The binder covers a mostly helical face of an acyl carrier protein from Bacillota, where exposed leucine, phenylalanine and valine side chains lie among aspartates and glutamates. It is an antibody Fv, and each candidate below is compared with the parent, meaning the best design up to that point. All structures and binding effects are computed rather than measured, so they may be mistaken.

The target sequence is: MVFEKIKGIVEEQLDIDEEITKETSFEDMGVDSLDIFQLVVELEEAFEIEIDDSEAASMKTIGDAVEFVEKKIAK

The starting Fv is: VH: EVQLVQSGAEVKKPGSSVKVSCKASGGSSSIIIDSWVRQAPGQGLEWMGGIDPKLGTTNYAQKFQGRVTITADESTSTAYMELSSLRSEDTAVYYCARFELGFRRSSYEAPSWGQGTLVTVSS VL: NFMLTQPHSVSESPGKTVTISCTRSSGSFHSRLVYWYQQRPGSAPTTVIYRGSDRPSGVPDRFSGSIDSSSNSASLTISGLKTEDEADYYCQSLEVRNILLVFGGGTKLTVL

Predicted complex (target, then binder):
Amino acid sequence: MVFEKIKGIVEEQLDIDEEITKETSFEDMGVDSLDIFQLVVELEEAFEIEIDDSEAASMKTIGDAVEFVEKKIAK
Amino acid sequence: EVQLVQSGAEVKKPGSSVKVSCKASGGSSSIIIDSWVRQAPGQGLEWMGGIDPKLGTTNYAQKFQGRVTITADESTSTAYMELSSLRSEDTAVYYCARFELGFRRSSYEAPSWGQGTLVTVSS
Amino acid sequence: NFMLTQPHSVSESPGKTVTISCTRSSGSFHSRLVYWYQQRPGSAPTTVIYRGSDRPSGVPDRFSGSIDSSSNSASLTISGLKTEDEADYYCQSLEVRNILLVFGGGTKLTVL
């Protein structure tokens, strides 16, 4: 369910009409640094977590974001 | 910490334009938004628009769309706001404010404000 | 788009506590992107709260910020009021993706 929630956030915030999978990269979606920052803020709110610089920098794909969030909420 | 220094006060005639500068010093590379806010005598803060100086992306408040142009020169760390077709109602103090955004607490700072630039529009 | 609504004025005695509200008309606050500014007469605004609840260096700990999701409001609380706290206070929300700043109308705090 984390993937589906993240996918919904990305689709709503970025108006993406293409298929999003765990392999989809943020670079390939054509998002800029403002888009990435806003997305991280949305993830923090939706999952009640904190994401730092190194964690944000390691998120290259939707799957990376899913793994990170799953680890944070499992604590 | 970022310091913002604005250009000096100006007296302008109706129908003319004014261009206010805002030079930043200090601070570090990160996600940056430079914003322009004005305050007419006895009034509240009114957002005019902003720019990401690294990307060049801008947005303007609807009230000022068509009259305001915000630009930035990254090589001099200077942002500019130009307001055209001036009216007496444009008499105000014009402020710049810089947001430096980051995820690490040490690189995430409170917004800095310039000292303000009084623009007086009178005939 | 949305609006931020503040009371026009509040007053309280020295040593007491005051809370200034900031109600968002639609959508939720993003806690990292909520700010409070103090402006004394004749001066530029200064930041007293950022990231919803953090204080810049030099701001006394009697200033605190909070967000109440049930009322969709942000609050600035000033305890131990001093006469020097008499100022205008503005809340502000930032939407980074669109480069959009929304200010509340401001609240005049009188300390009597």

Numbering runs sequentially along each chain and follows no antibody scheme. Binder residues carry the label VH or VL, and unlabelled residues belong to the target.

## VL S31K and R32L

What happens when CDR-L1 takes both VL S31K and VL R32L? Predicted binding is essentially unchanged, and the parent stays. VL Ser31 hydrogen-bonds to Glu45 and VL Arg32 forms a salt bridge with Glu44, whereas the new lysine and leucine only graze those glutamates. The contacts do not explain why losing these bonds costs so little.

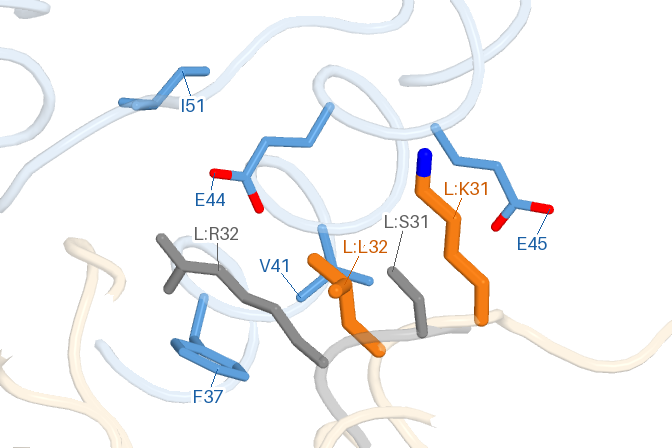
VL S31K and R32L near target Val41, Glu44 and Glu45, with old side chains in gray, new ones in orange and target residues in blue. Dashes in these pictures mark polar contacts in a single prediction; a bond that most other predictions lack is treated as absent in the text.

## VL R97G

How does CDR-L3 respond to VL R97G? Predicted binding is reduced. VL Arg97 pairs with Asp35, rests against Leu14 and Gln38, and hydrogen-bonds to the backbone of Gln13. Glycine has no side chain to do any of this, though the candidate yields no reliable pose to confirm the cause.

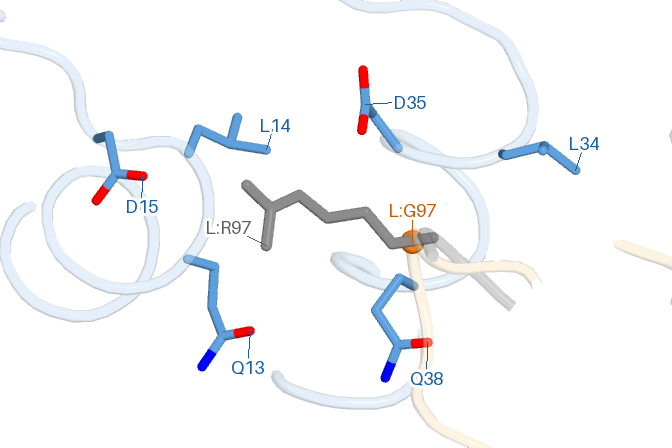
VL R97G overlaid on the parent's pose, near target Gln13, Asp35 and Gln38.

## VH G102R and VL R97S

What about VH G102R in CDR-H3 together with VL R97S? The pair reduces predicted binding. VH Gly102 lightly brushes Phe37 and Asp53, and an arginine may be too bulky there, while serine cannot keep the salt bridge of VL Arg97. The placement of this candidate is uncertain, and neither substitution can be blamed alone.

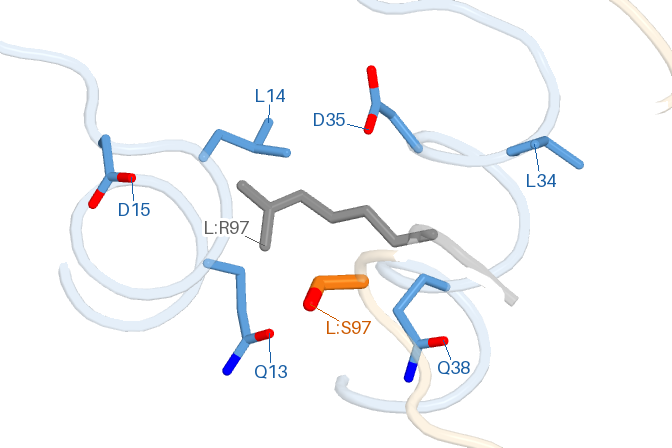
VL R97S superimposed on the parent's pose, beside target Asp35 and Gln38.

## VH F103R

Does trading a ring for a charge with VH F103R matter? Modelled binding stays about level, so the phenylalanine remains. In CDR-H3, VH Phe103 lies against Phe37, Val40, Asp52, Asp53 and Ala56. Arginine keeps the packing and backbone hydrogen bond with Asp53, and attraction to this acidic area may offset the lost hydrophobic contact.

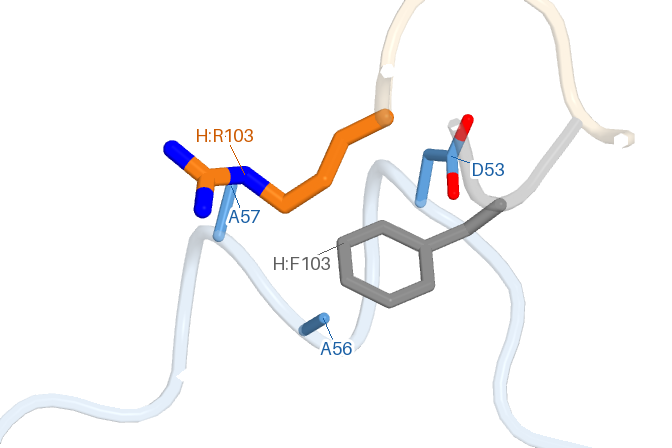
VH F103R near target Asp53, Ala56 and Ala57, with the parent laid onto the new pose.

## VH R104A

Next door, what does VH R104A do? It leaves predicted binding much the same and is not kept. VH Arg104 hardly reaches Asp53, so its long side chain probably contributes little. Alanine touches Asp52 and makes a backbone hydrogen bond to Asp53, with no evident net benefit.

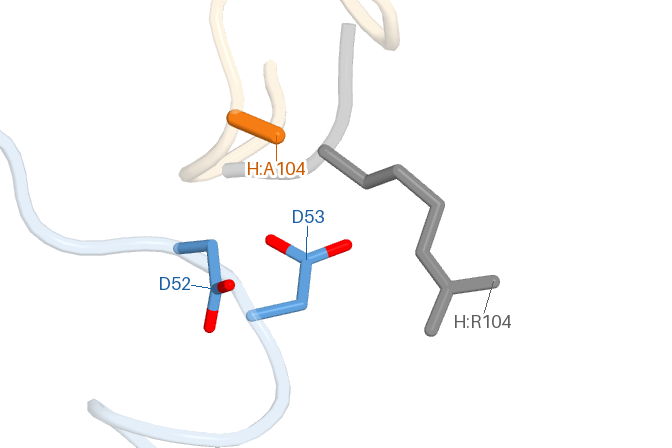
VH R104A beside target Asp52 and Asp53.

## VL V96E

How does an acid fare in CDR-L3, as VL V96E? Computed binding is reduced. VL Val96 sits against Leu34 and Phe37 while its backbone bonds to Gln38. No dependable pose emerges for glutamate, but burying a charge against those nonpolar side chains is likely to be costly.

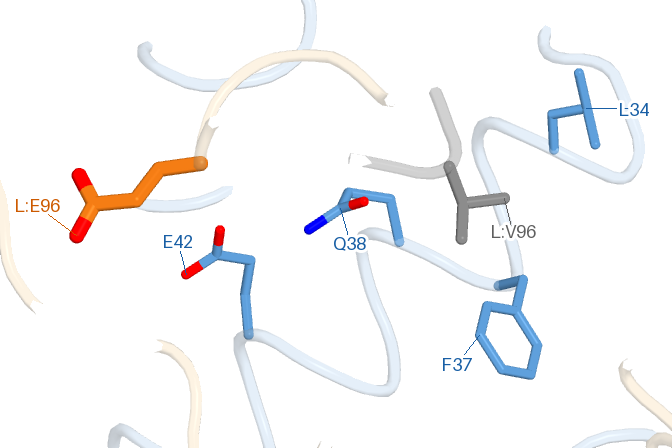
VL V96E placed on the parent's pose, near target Leu34, Phe37 and Gln38.

## VH G102S and VL R97S

What if VL R97S comes with VH G102S? Predicted binding is improved, and this candidate becomes the parent. VL Ser97 gives up the arginine's links to Gln13, Leu14 and Asp35 but keeps the packing and backbone hydrogen bond at Gln38. VH Ser102 skims Phe37 and Asp53 as glycine does, and VH Ile33 gains contact with Leu34. The Fv may settle better on the hydrophobic patch, although this comparison cannot divide the credit.

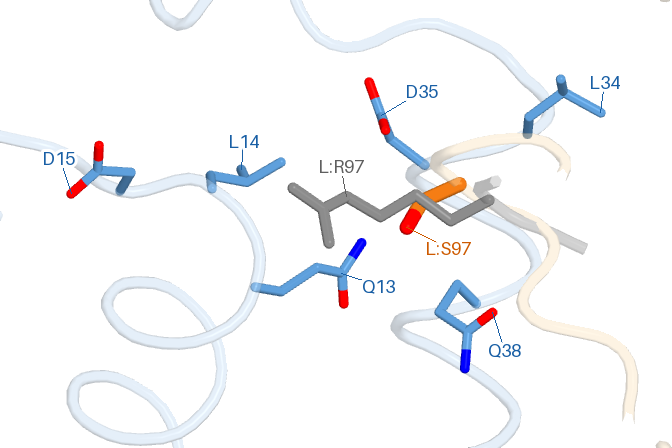
VL R97S among target Gln13, Leu14, Asp35 and Gln38.

## VH R104S

What comes of VH R104S on this parent? It improves predicted binding and is carried forward. VH Arg104 now leans on Asp53, and serine replaces that contact with a backbone hydrogen bond. Alanine makes the same kind of bond without a gain in the earlier parent, so the bond alone is an incomplete explanation. The hydroxyl or the altered surroundings may matter.

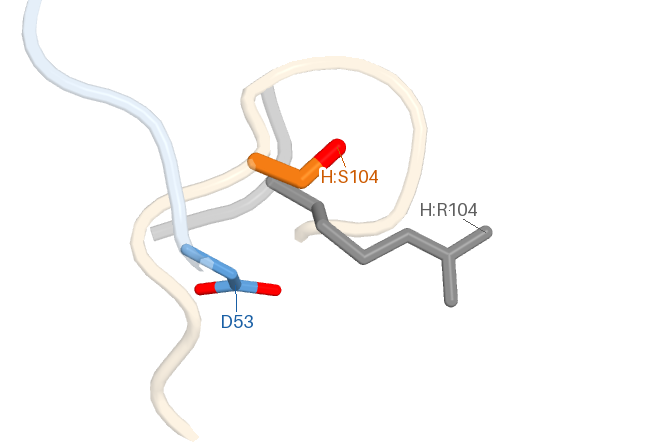
VH R104S next to target Asp53.

## VL S97R

What does restoring arginine with VL S97R do? Predicted binding is reduced, so serine stays. Arginine forms salt bridges with Asp15 and Asp35 and reaches Gln13 and Leu14 again, but VH Ile33 loses its packing against Leu34, as does VL Val96 against Gln38. This isolates a preference for serine in the present parent, perhaps because accommodating the long side chain disturbs the fit nearby.

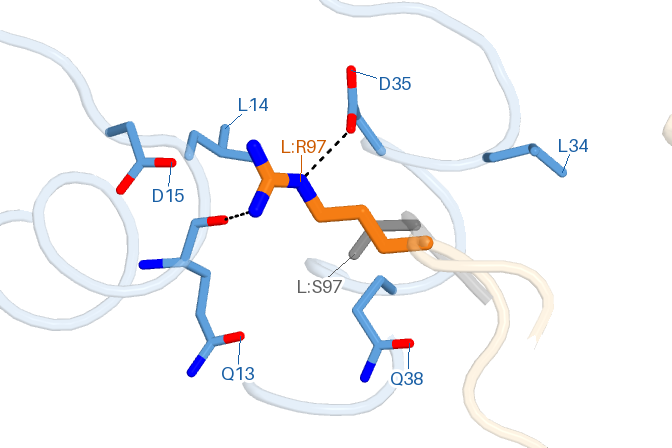
VL S97R near target Gln13, Asp15, Asp35 and Gln38.

## VL V96D

How does the shorter acid behave in VL V96D? Predicted binding is sharply reduced, and the complex cannot be placed reliably. The parent's valine contacts Leu34, Phe37 and Gln38. Both acids fare poorly here, which suggests that this nonpolar spot on an acidic target resists negative charge.

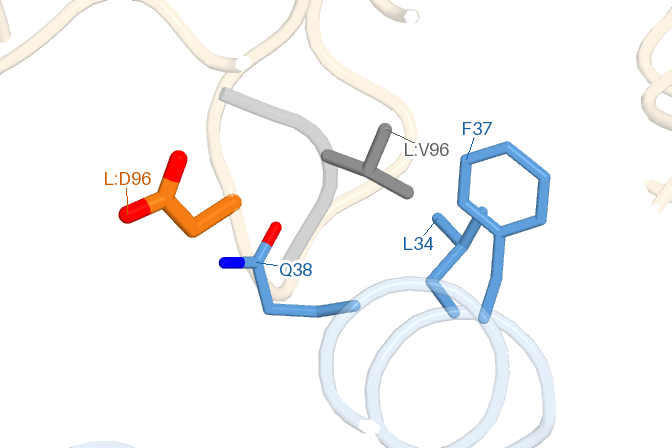
VL V96D with target Leu34, Phe37 and Gln38.

## VL H30L

Back in CDR-L1, what is the effect of VL H30L? Modelled binding is improved, and leucine joins the parent. VL His30 lies against Val41 and Glu42. Leucine keeps both and extends to Glu45, while VL Arg32 gains contact with Val41. Better nonpolar cover of Val41 plausibly outweighs the packing lost between VH Ile33 and Leu34 and between VL Val96 and Gln38.

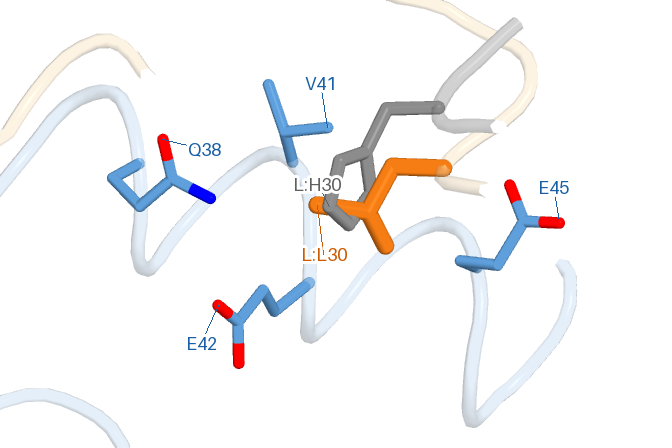
VL H30L alongside target Val41, Glu42 and Glu45.

## VH S102T

Does the extra methyl group of VH S102T make a difference? Predicted binding is effectively unchanged, and serine is retained. Both side chains only brush Phe37 and Asp53. A salt bridge appears between VH Arg105 and Glu50 but brings no clear advantage.

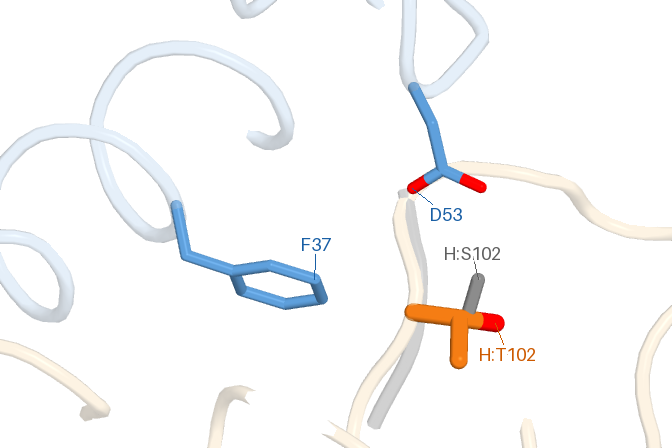
VH S102T near target Phe37 and Asp53.

## VL S97G

What follows when VL S97G removes the side chain? Computed binding holds steady, and the parent stands. Glycine loses serine's packing against Asp35 and Gln38 but preserves the backbone hydrogen bond to Gln38, which may be the more important interaction. Glycine here reduces predicted binding in the starting design, so tolerance for it seems to depend on the rest of the interface.

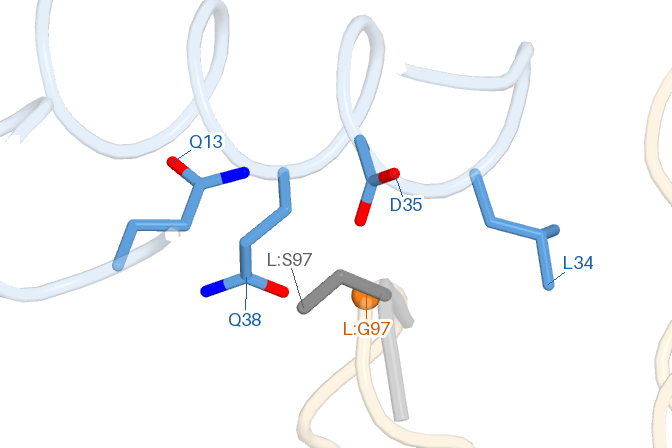
VL S97G beside target Asp35 and Gln38.

## VH D52S

What does removing an acid from CDR-H2 with VH D52S do? The result is a large reduction in predicted binding. VH Asp52 rests against Leu34, and the serine candidate has no trustworthy pose. That contact hardly explains so large an effect, but the aspartate may also help hold its loop in shape.

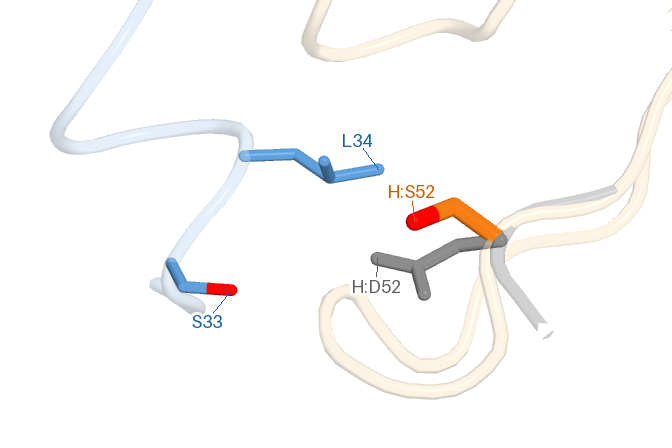
VH D52S overlaid on the parent's pose, near target Ser33 and Leu34.

## VH I31W

How does a larger side chain suit CDR-H1, as in VH I31W? Predicted binding is reduced. VH Ile31 contacts Phe37. Tryptophan keeps that contact, adds Ser33 and Leu34, and hydrogen-bonds to the backbone of Ser33. These additions do not account for the decline, although the bulky ring may strain the fit.

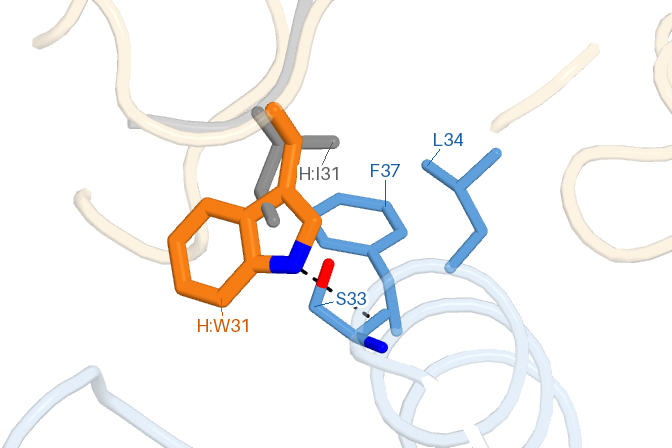
VH I31W with target Ser33, Leu34 and Phe37.

## VL F29R

What does a positive charge bring to CDR-L1 through VL F29R? It reduces modelled binding. Neither side chain does more than graze Glu45, yet with arginine the neighbouring VL Leu30 loses Val41 and Glu42, and VH Arg105 leaves Glu50. New contacts from VH Ile33 to Leu34 and VL Arg32 to Glu45 apparently fail to compensate. The phenylalanine may support the loop that positions the leucine.

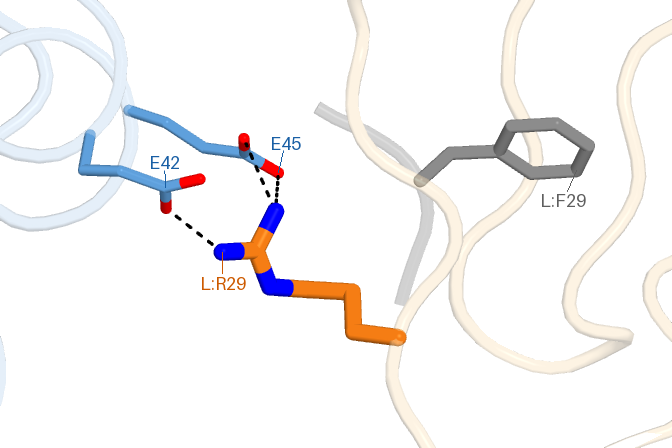
VL F29R near target Glu42 and Glu45, with the parent laid onto the new pose.

## VL L30D and S97T

How do VL L30D and VL S97T perform together? Predicted binding is greatly reduced. VL Asp30 still touches Val41 and gains a hydrogen bond to Gln38, but it puts a negative charge close to Glu42, where leucine offers neutral packing. VL Thr97 bonds to Gln13 and lacks serine's backbone bond to Gln38. Repulsion and the missing bond are both plausible causes, and this candidate cannot separate them.

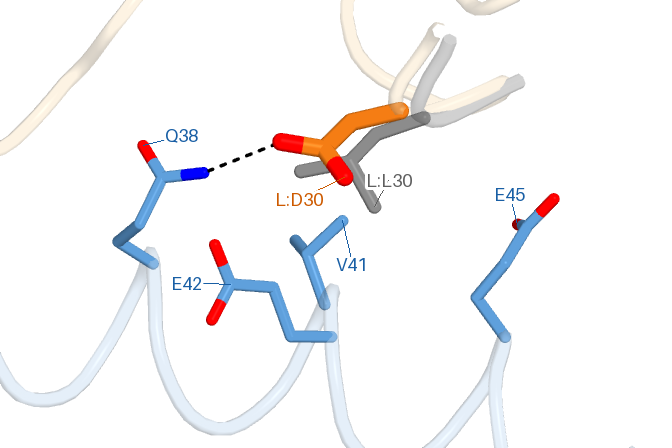
VL L30D among target Gln38, Val41, Glu42 and Glu45.

## VL R32N

What happens with the neutral amide of VL R32N? Computed binding is reduced, and arginine stays. Asparagine hydrogen-bonds to Glu44 but gives up the salt bridge there and the packing against Val41, while VH Arg105 also loses its bridge to Glu44. Charge pairing seems useful in this parent, although the starting design tolerates VL R32L alongside VL S31K.

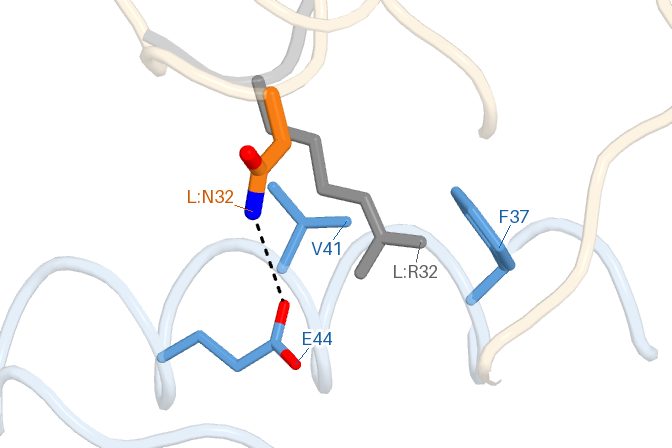
VL R32N near target Phe37, Val41 and Glu44.

## The resulting design

The best design carries VH G102S, VH R104S, VL H30L and VL R97S. Its predicted binding is greatly improved over the start, and its interface is modelled with confidence.

Its sequence is: VH: EVQLVQSGAEVKKPGSSVKVSCKASGGSSSIIIDSWVRQAPGQGLEWMGGIDPKLGTTNYAQKFQGRVTITADESTSTAYMELSSLRSEDTAVYYCARFELSFSRSSYEAPSWGQGTLVTVSS VL: NFMLTQPHSVSESPGKTVTISCTRSSGSFLSRLVYWYQQRPGSAPTTVIYRGSDRPSGVPDRFSGSIDSSSNSASLTISGLKTEDEADYYCQSLEVSNILLVFGGGTKLTVL

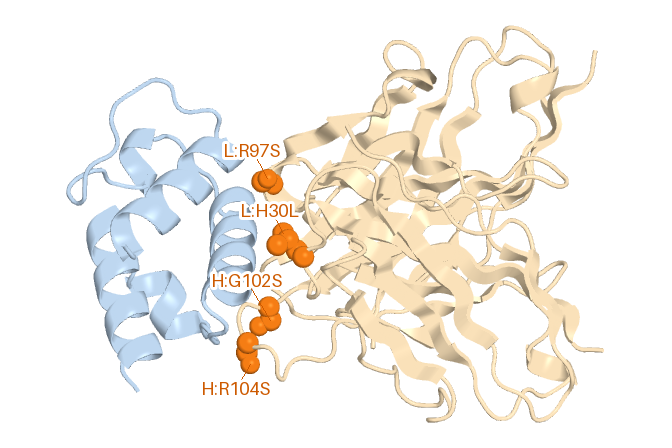
The whole final complex, with the target in pale blue, the binder in pale orange and side chains that differ from the start as orange spheres.

## What this target wants

The predictions favor moderately sized nonpolar side chains over Leu34, Phe37 and Val41. VH Leu55, VL Val96 and VL Ile99 cover Leu34, while VH Ile31, VH Leu101 and VH Phe103 meet Phe37, and VL Leu30 and VL Leu33 cover Val41. Backbone hydrogen bonds tie CDR-L3 to Gln38, CDR-H3 to Asp53 and CDR-L1 to Glu45.

Around that core, they favor serine at VL 97 and VH 104, and accept serine or threonine at VH 102. They also favor keeping VL Arg32 opposite Glu44, along with VH Asp52 and VL Phe29, which may shape their loops. Extra salt bridges do not reliably improve predicted binding. The choices to avoid are an acid at VL 96, tryptophan at VH 31 and, less certainly, arginine at VH 102 or an acid at VL 30 beside Glu42.